Biochemist: The target is a DUF465 domain-containing protein from the Terrabacteria group: MAKRLISLRELDGIEGLIEHHLKLQERIEALEAEAAQFDVPAQDALELSYKANRLKNDLAATLEHLLARVGR

The starting antibody Fv is: VH: EVQLVESGGGVVQPGRSLRLSCAASGFTFDFIPMHWVRQAPGKGLEWVAVIINNAGKKYYADSVKGRFTISRDNSKSTLYLQMNNLRAEDTAVYYCARDPEDPDPSSSSSPFLLDYWGQGTLVTVSS VL: QSVLTQPPSVSAAPGQKVTISCSGSSSNIGSYTVSWYQQLPGTAPKLLIYDNNKRPSGIPDRFSGSKSGTSATLGITGLQTGDEADYYCGTTDKSLNAYVFGGGTKLTVL

Structural biologist: Every structure and effect here is predicted, and none rests on a binding measurement.

Biochemist: Take H:I52→Y/H:Y59→R, numbering each chain sequentially, with H: for heavy, L: for light and no prefix for the target. Is this design likely to gain or lose affinity?

Structural biologist: H:I52 rests against A45 and L46, while H:Y59 hydrogen-bonds to the V40 backbone and covers P41, A42 and A45. The design is likely to lose a great deal of affinity. It has no reliable predicted placement, so contacts cannot explain the loss.

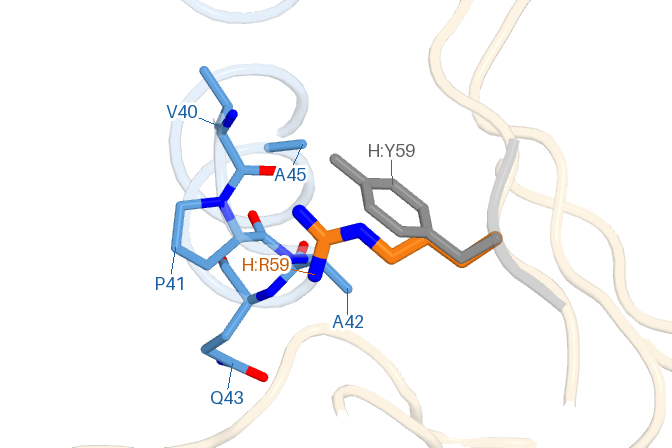
H:Y59→R is overlaid on the starting pose near V40, P41 and A42, with the old side chain gray, the new one orange and target residues blue. The close-ups each come from a single predicted structure, whose polar contacts are dashed; the discussion ignores those that don't recur across predictions.

Biochemist: How does H:F31→M compare with the parent sequence, our best so far?

Structural biologist: H:F31, in CDR-H1, touches N53 and K56 and hydrogen-bonds to N53 through its backbone. The design probably outperforms the parent sequence and takes its place. Methionine keeps the N53 contacts but leaves K56. Elsewhere, H:N53 gains hydrogen bonds to S49 and N53, H:N54 meets S49, and L:T92 loses its bond to Q43. A slimmer, flexible side chain may let CDR-H2 settle closer.

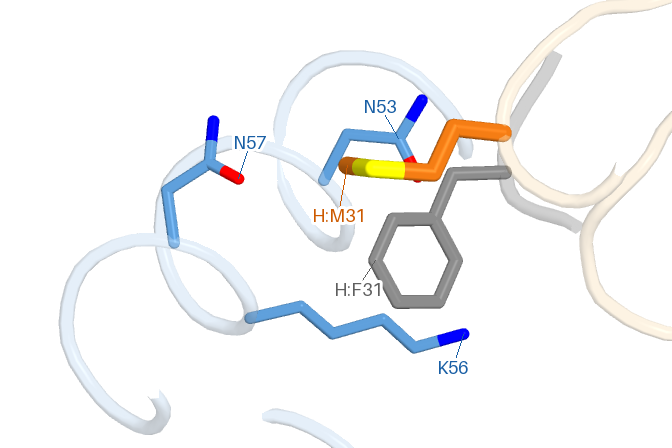
H:F31→M is shown with N53, K56 and N57.

Biochemist: Is H:K57→H expected to increase affinity?

Structural biologist: This CDR-H2 lysine touches A36 and hydrogen-bonds to the Q37 backbone. A decrease is expected. Histidine bonds to the A35 backbone instead and lies against A35, A36, V40 and A45. That broader contact does not explain the decline, though lysine's reach or charge may matter.

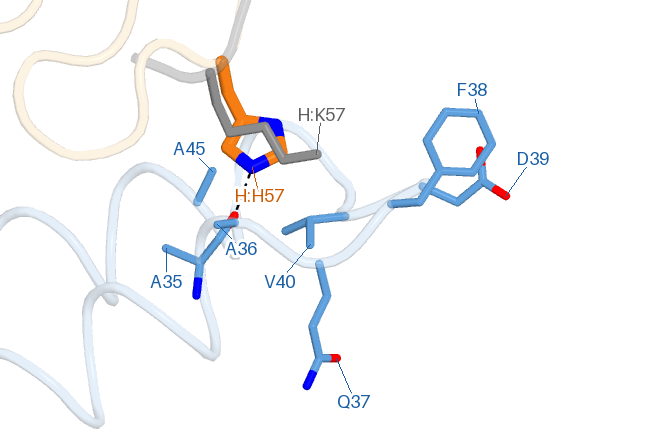
H:K57→H appears among A35, A36, Q37, V40 and A45.

Biochemist: Would H:I52→W/H:P100→W be a step backward?

Structural biologist: H:I52 contacts A45, and H:P100 in CDR-H3 just grazes Y50. Yes, predicted binding worsens sharply. No dependable bound arrangement emerges. Two bulky indoles may be hard to accommodate, but I cannot blame either individually.

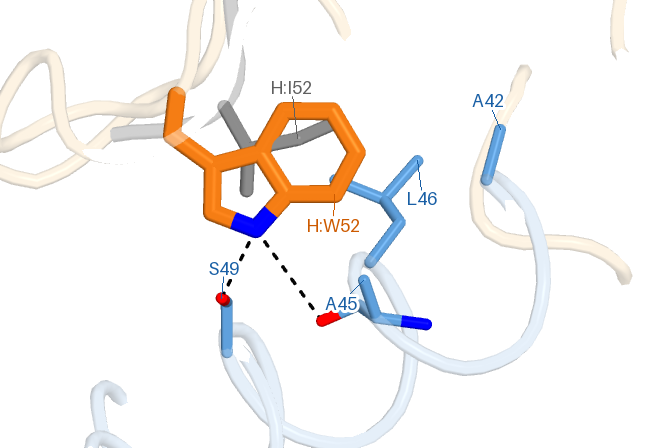
H:I52→W is drawn near A42, A45, L46 and S49.

Biochemist: Is affinity likely to rise or fall with H:N54→I/L:Y32→W?

Structural biologist: H:N54, in CDR-H2, hydrogen-bonds to S49, N53 and K56, and L:Y32, in CDR-L1, leans on Q43. Affinity is likely to rise, and both replacements enter the parent sequence. Isoleucine nestles among L31, E32, A35, L48 and S49, while tryptophan stays on Q43. The H:A55 backbone gains a bond to E32, and H:K57 reaches A45. Covering a largely nonpolar patch plausibly pays more than hydrogen bonds that water can also supply, although the tryptophan may contribute too.

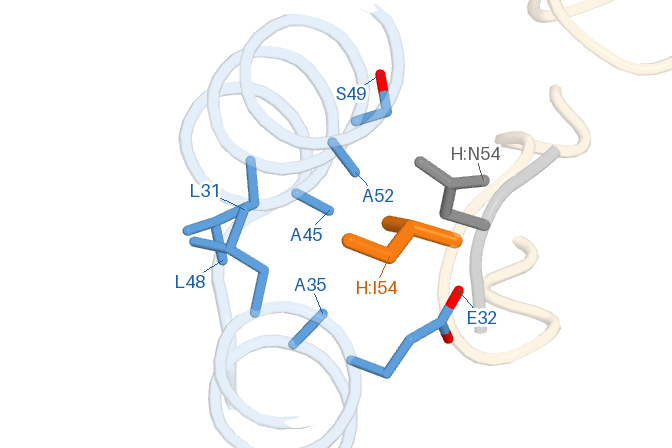
H:N54→I is shown with L31, E32, A35, L48 and S49.

Biochemist: How does H:S110→E fare against the parent sequence?

Structural biologist: This CDR-H3 serine touches Y50, and its backbone hydrogen-bonds to Q43. The design probably underperforms. Glutamate loses the Q43 bond and only brushes Y50. Its negative charge may be unwelcome near E47, shifting the loop.

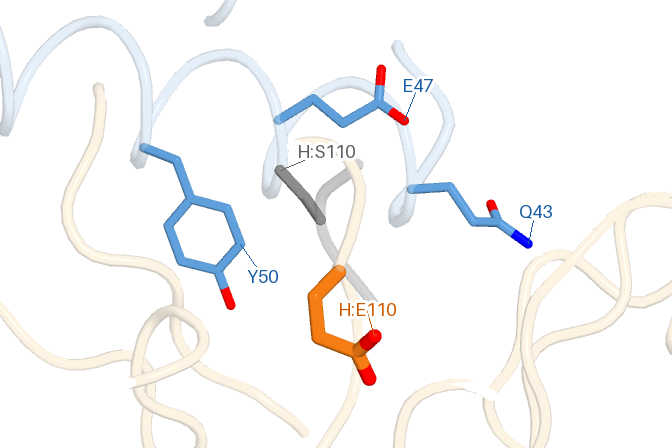
H:S110→E appears beside Q43, E47 and Y50.

Biochemist: Should we expect higher affinity from H:D99→L/H:P111→Q?

Structural biologist: Both lie in CDR-H3, where the H:D99 backbone bonds to Y50 and H:P111 has no lasting target contact. Yes, an increase is expected, and this becomes the parent sequence. Leucine sits against L46 and Y50, while glutamine skims Q43 and L46. A hydrocarbon side chain presumably suits that leucine and aromatic ring better than a carboxylate does. Removing proline may also relax the loop, so the credit cannot be assigned.

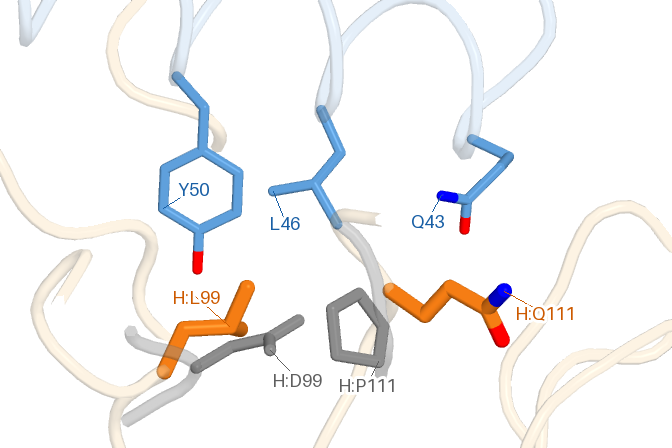
H:D99→L/H:P111→Q is drawn with Q43, L46 and Y50.

Biochemist: Would H:Y59→E/H:D104→N set the binder back?

Structural biologist: H:Y59, in CDR-H2, holds the V40 backbone and spans P41, A42 and A45, whereas H:D104, in CDR-H3, has no regular partner. Yes, modelled binding is far worse. Glutamate retains only A42, and asparagine grazes R54. Some contacts form elsewhere, including a bond from H:K57 to the V40 backbone, but those from H:A55 to E32 and L:N97 to A42 disappear. Exchanging an aromatic ring for a charge on this nonpolar surface seems the likelier cause.

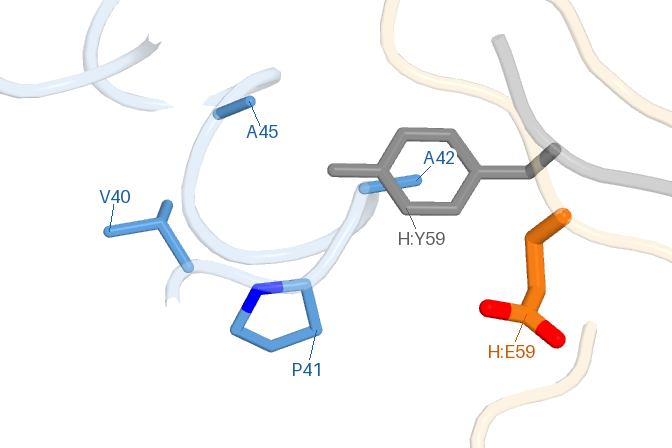
H:Y59→E is shown with V40, P41, A42 and A45.

Biochemist: Is H:N53→S/H:I54→V likely to gain or lose affinity?

Structural biologist: H:N53 hydrogen-bonds to the target's N53, and H:I54 covers the patch around L31 and L48. The design is likely to lose affinity. Serine bonds to S49 instead, valine keeps most of the patch but misses L31, and H:I52 loses L46. Both side chains are shorter, so lost reach at either position could be responsible.

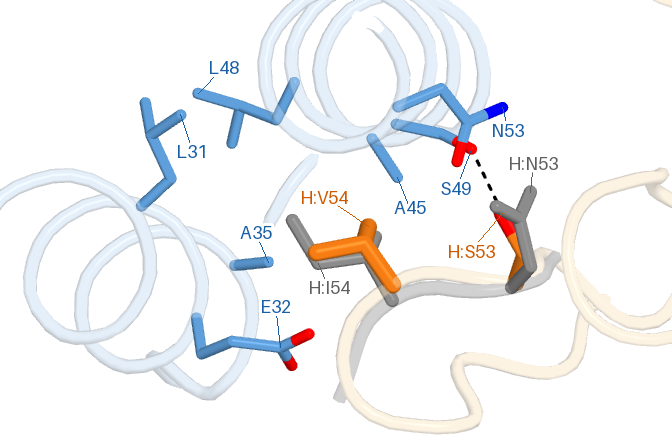
H:N53→S/H:I54→V appears with L31, L48, S49 and N53.

Biochemist: Weigh H:D102→S/H:S110→N against the parent sequence.

Structural biologist: Both CDR-H3 residues touch Y50. H:D102 also forms a salt bridge with R54, and H:S110 has its backbone bond to Q43. The design probably matches the parent sequence, which stays. H:S102 gives up the bridge and most Y50 contact, while H:N110 keeps serine's contacts and adds E47. Either the bridge is worth little, as is common near solvent, or the replacements offset each other.

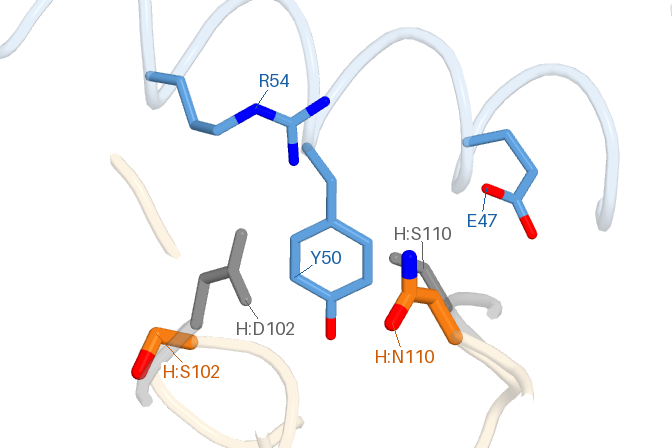
H:D102→S/H:S110→N is drawn beside E47, Y50 and R54.

Biochemist: Is H:I32→V expected to raise affinity?

Structural biologist: This CDR-H1 isoleucine makes no persistent contact with the target. No change is expected, so the parent sequence stands. Valine makes none either, and as a similar branched residue it probably preserves the loop's shape.

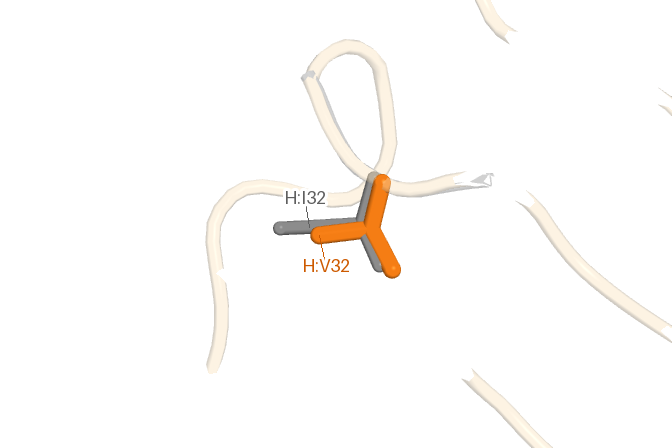
H:I32→V is shown with no target residue close enough to draw.

Biochemist: Would H:I52→F/H:Y59→G be a step backward?

Structural biologist: H:I52 lies on A45 and L46, beside the V40, P41 and A42 stretch held by H:Y59. Yes, predicted binding drops steeply. Phenylalanine keeps isoleucine's partners and adds A42, but glycine no longer engages the target, and H:K57 trades A45 for a bond to the A35 backbone. Losing tyrosine's ring and hydrogen bond is a plausible cause, though phenylalanine could also crowd the site.

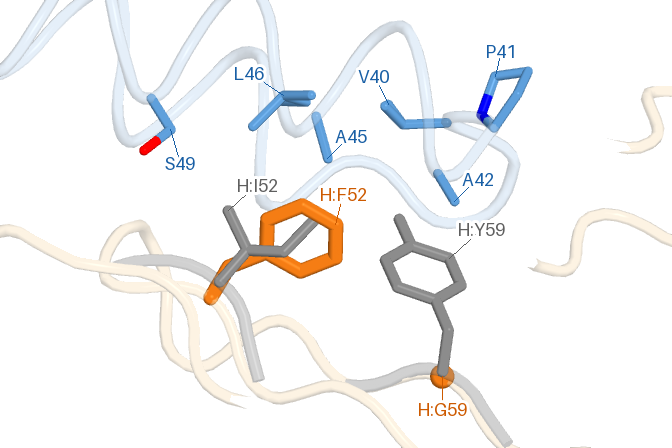
H:I52→F/H:Y59→G appears with V40, P41, A42, A45 and L46.

Biochemist: Which way is affinity likely to move with H:D104→T/H:S110→T?

Structural biologist: H:D104 has no stable target partner, while H:S110 engages Q43 and Y50. Likely neither way: affinity probably holds, and the parent sequence is retained. H:T104 remains unengaged, and H:T110 keeps serine's contacts while adding L46. Threonine seems similar enough to do the same job, with no evident benefit from the extra contact.

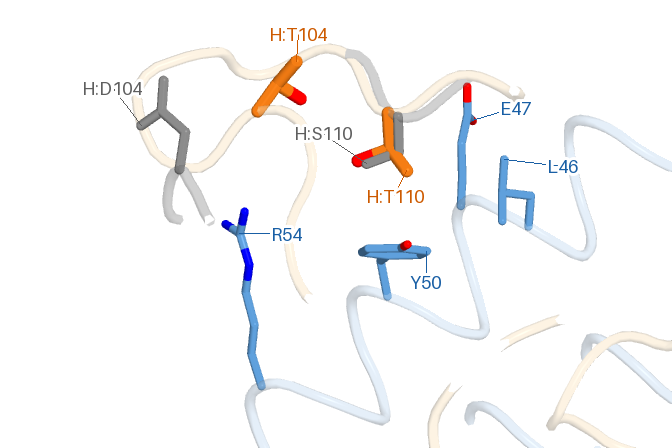
H:D104→T/H:S110→T is shown near L46, E47, Y50 and R54.

Biochemist: How does H:M31→Q/H:A55→N compare with the parent sequence?

Structural biologist: H:M31 holds N53. H:A55, in CDR-H2, fits against A35 and A36, with its backbone bonded to E32. The design probably underperforms. Glutamine keeps N53 and adds a hydrogen bond to N57, and H:N53 gains one to S49. H:N55 touches E32 and bonds to its backbone, but leaves both alanines. The new polar contacts may not repay the loss of that snug fit, though either replacement could carry the cost.

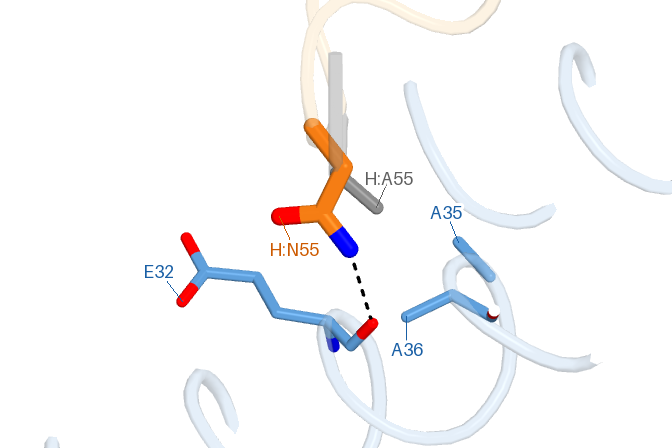
H:A55→N is drawn with E32, A35 and A36.

Biochemist: Is an affinity increase expected from H:Y59→H/H:S110→R?

Structural biologist: The tyrosine grips V40, P41, A42 and A45, and the serine meets Q43 and Y50. No, a decrease is expected. Histidine keeps P41 and A42 but loses A45 and the V40 hydrogen bond, while H:I52 shifts from L46 to A42. Arginine preserves serine's contacts and forms a salt bridge with E47, yet approaches the positive R54. The smaller ring, charge repulsion or both may outweigh that bridge.

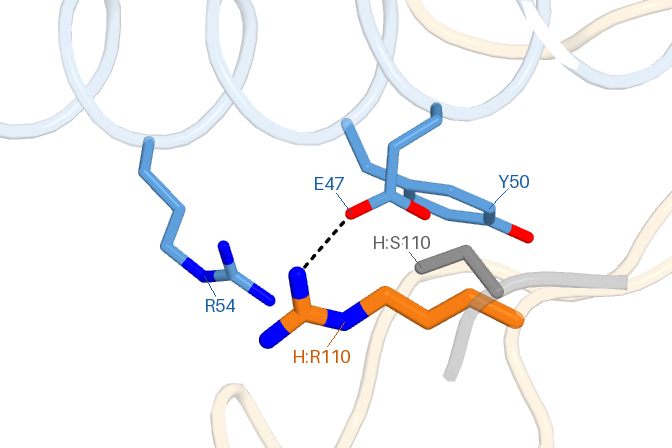
H:S110→R appears beside E47, Y50 and R54.

Biochemist: Would H:I54→N/H:S110→G lose ground?

Structural biologist: H:I54 contacts L31, E32, A35, L48 and S49, and H:S110 contacts Q43 and Y50. Yes, computed binding worsens greatly. The restored asparagine touches only S49, and glycine keeps the Q43 bond but loses Y50. H:I52 also parts from L46, H:A55 from E32 and H:K57 from A45. This suggests that isoleucine helps seat much of CDR-H2, although glycine's flexibility may add to the loss.

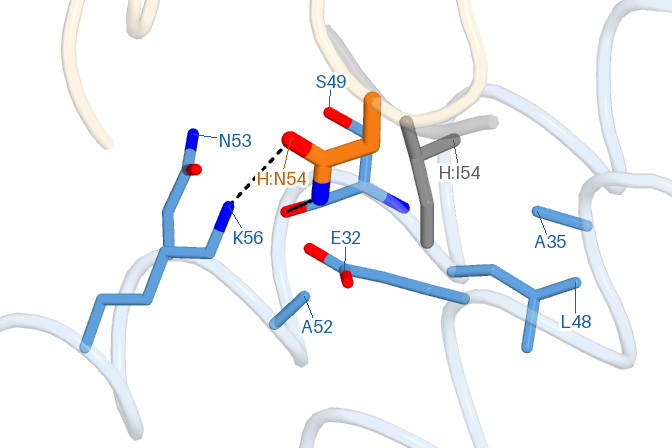
H:I54→N is shown with E32, A35, L48, S49 and N53.

Biochemist: Is H:E101→K likely to gain or lose affinity?

Structural biologist: This CDR-H3 glutamate pairs with R54 in the starting design, but has no consistent contact in the parent sequence, where H:D102 makes that bridge. Likely neither: affinity probably holds, and the replacement is not kept. Lysine also finds no partner, which may explain why reversing the charge matters so little.

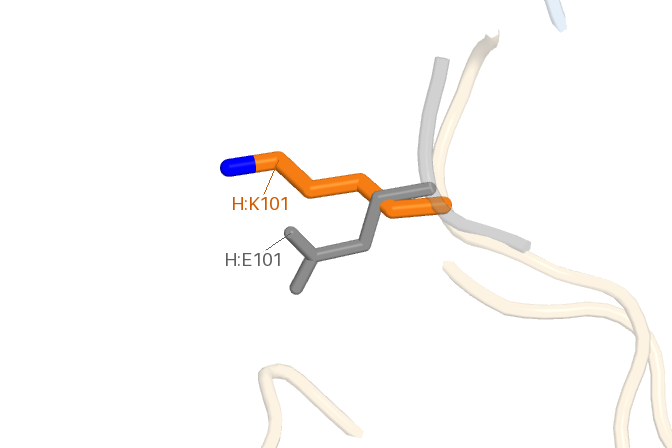
H:E101→K is shown with no target residue within drawing range.

Biochemist: Which design is best overall?

Structural biologist: It carries H:F31→M/H:N54→I/H:D99→L/H:P111→Q/L:Y32→W. It is predicted to be far better than the start, with moderate confidence in the modelled interface.

Its sequence is: VH: EVQLVESGGGVVQPGRSLRLSCAASGFTFDMIPMHWVRQAPGKGLEWVAVIINIAGKKYYADSVKGRFTISRDNSKSTLYLQMNNLRAEDTAVYYCARLPEDPDPSSSSSQFLLDYWGQGTLVTVSS VL: QSVLTQPPSVSAAPGQKVTISCSGSSSNIGSWTVSWYQQLPGTAPKLLIYDNNKRPSGIPDRFSGSKSGTSATLGITGLQTGDEADYYCGTTDKSLNAYVFGGGTKLTVL

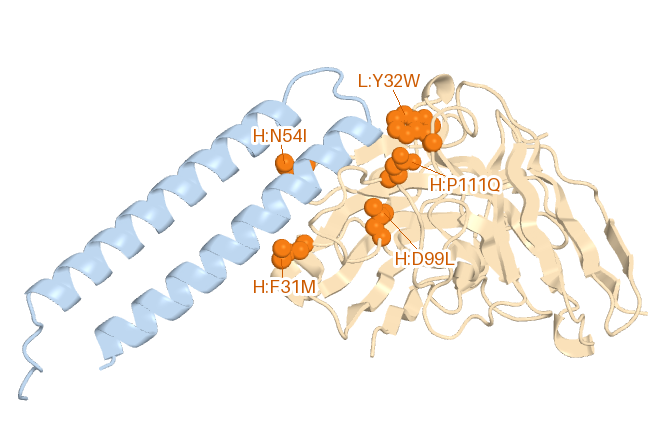
The whole final complex shows the target in pale blue and the binder in pale orange, with side chains that differ from the start as orange spheres.

Biochemist: What does this target want from a binder?

Structural biologist: The predictions favor well-fitted nonpolar contact in three places: isoleucine at H:54 against L31, A35 and L48; leucine at H:99 against L46 and Y50; and tyrosine at H:59 across P41, A42 and A45, with a hydrogen bond to the V40 backbone. These preferences come from paired replacements, so each is an inference, and the favored designs also carry H:Q111 and L:W32.

Around that core, they favor methionine over phenylalanine at H:31, lysine over histidine at H:57, and keeping H:I52, H:N53 and the small H:A55. H:110 appears to suit a modest, neutral polar residue, such as serine, threonine or asparagine, that preserves the backbone bond to Q43. H:32, H:101, H:102 and H:104 seem to offer some latitude.

They argue against glutamate at H:110, shorter or polar residues at H:54, aromatic bulk at H:52 and replacing H:Y59. An added hydrogen bond or salt bridge does not appear to make up for lost coverage of the nonpolar patches.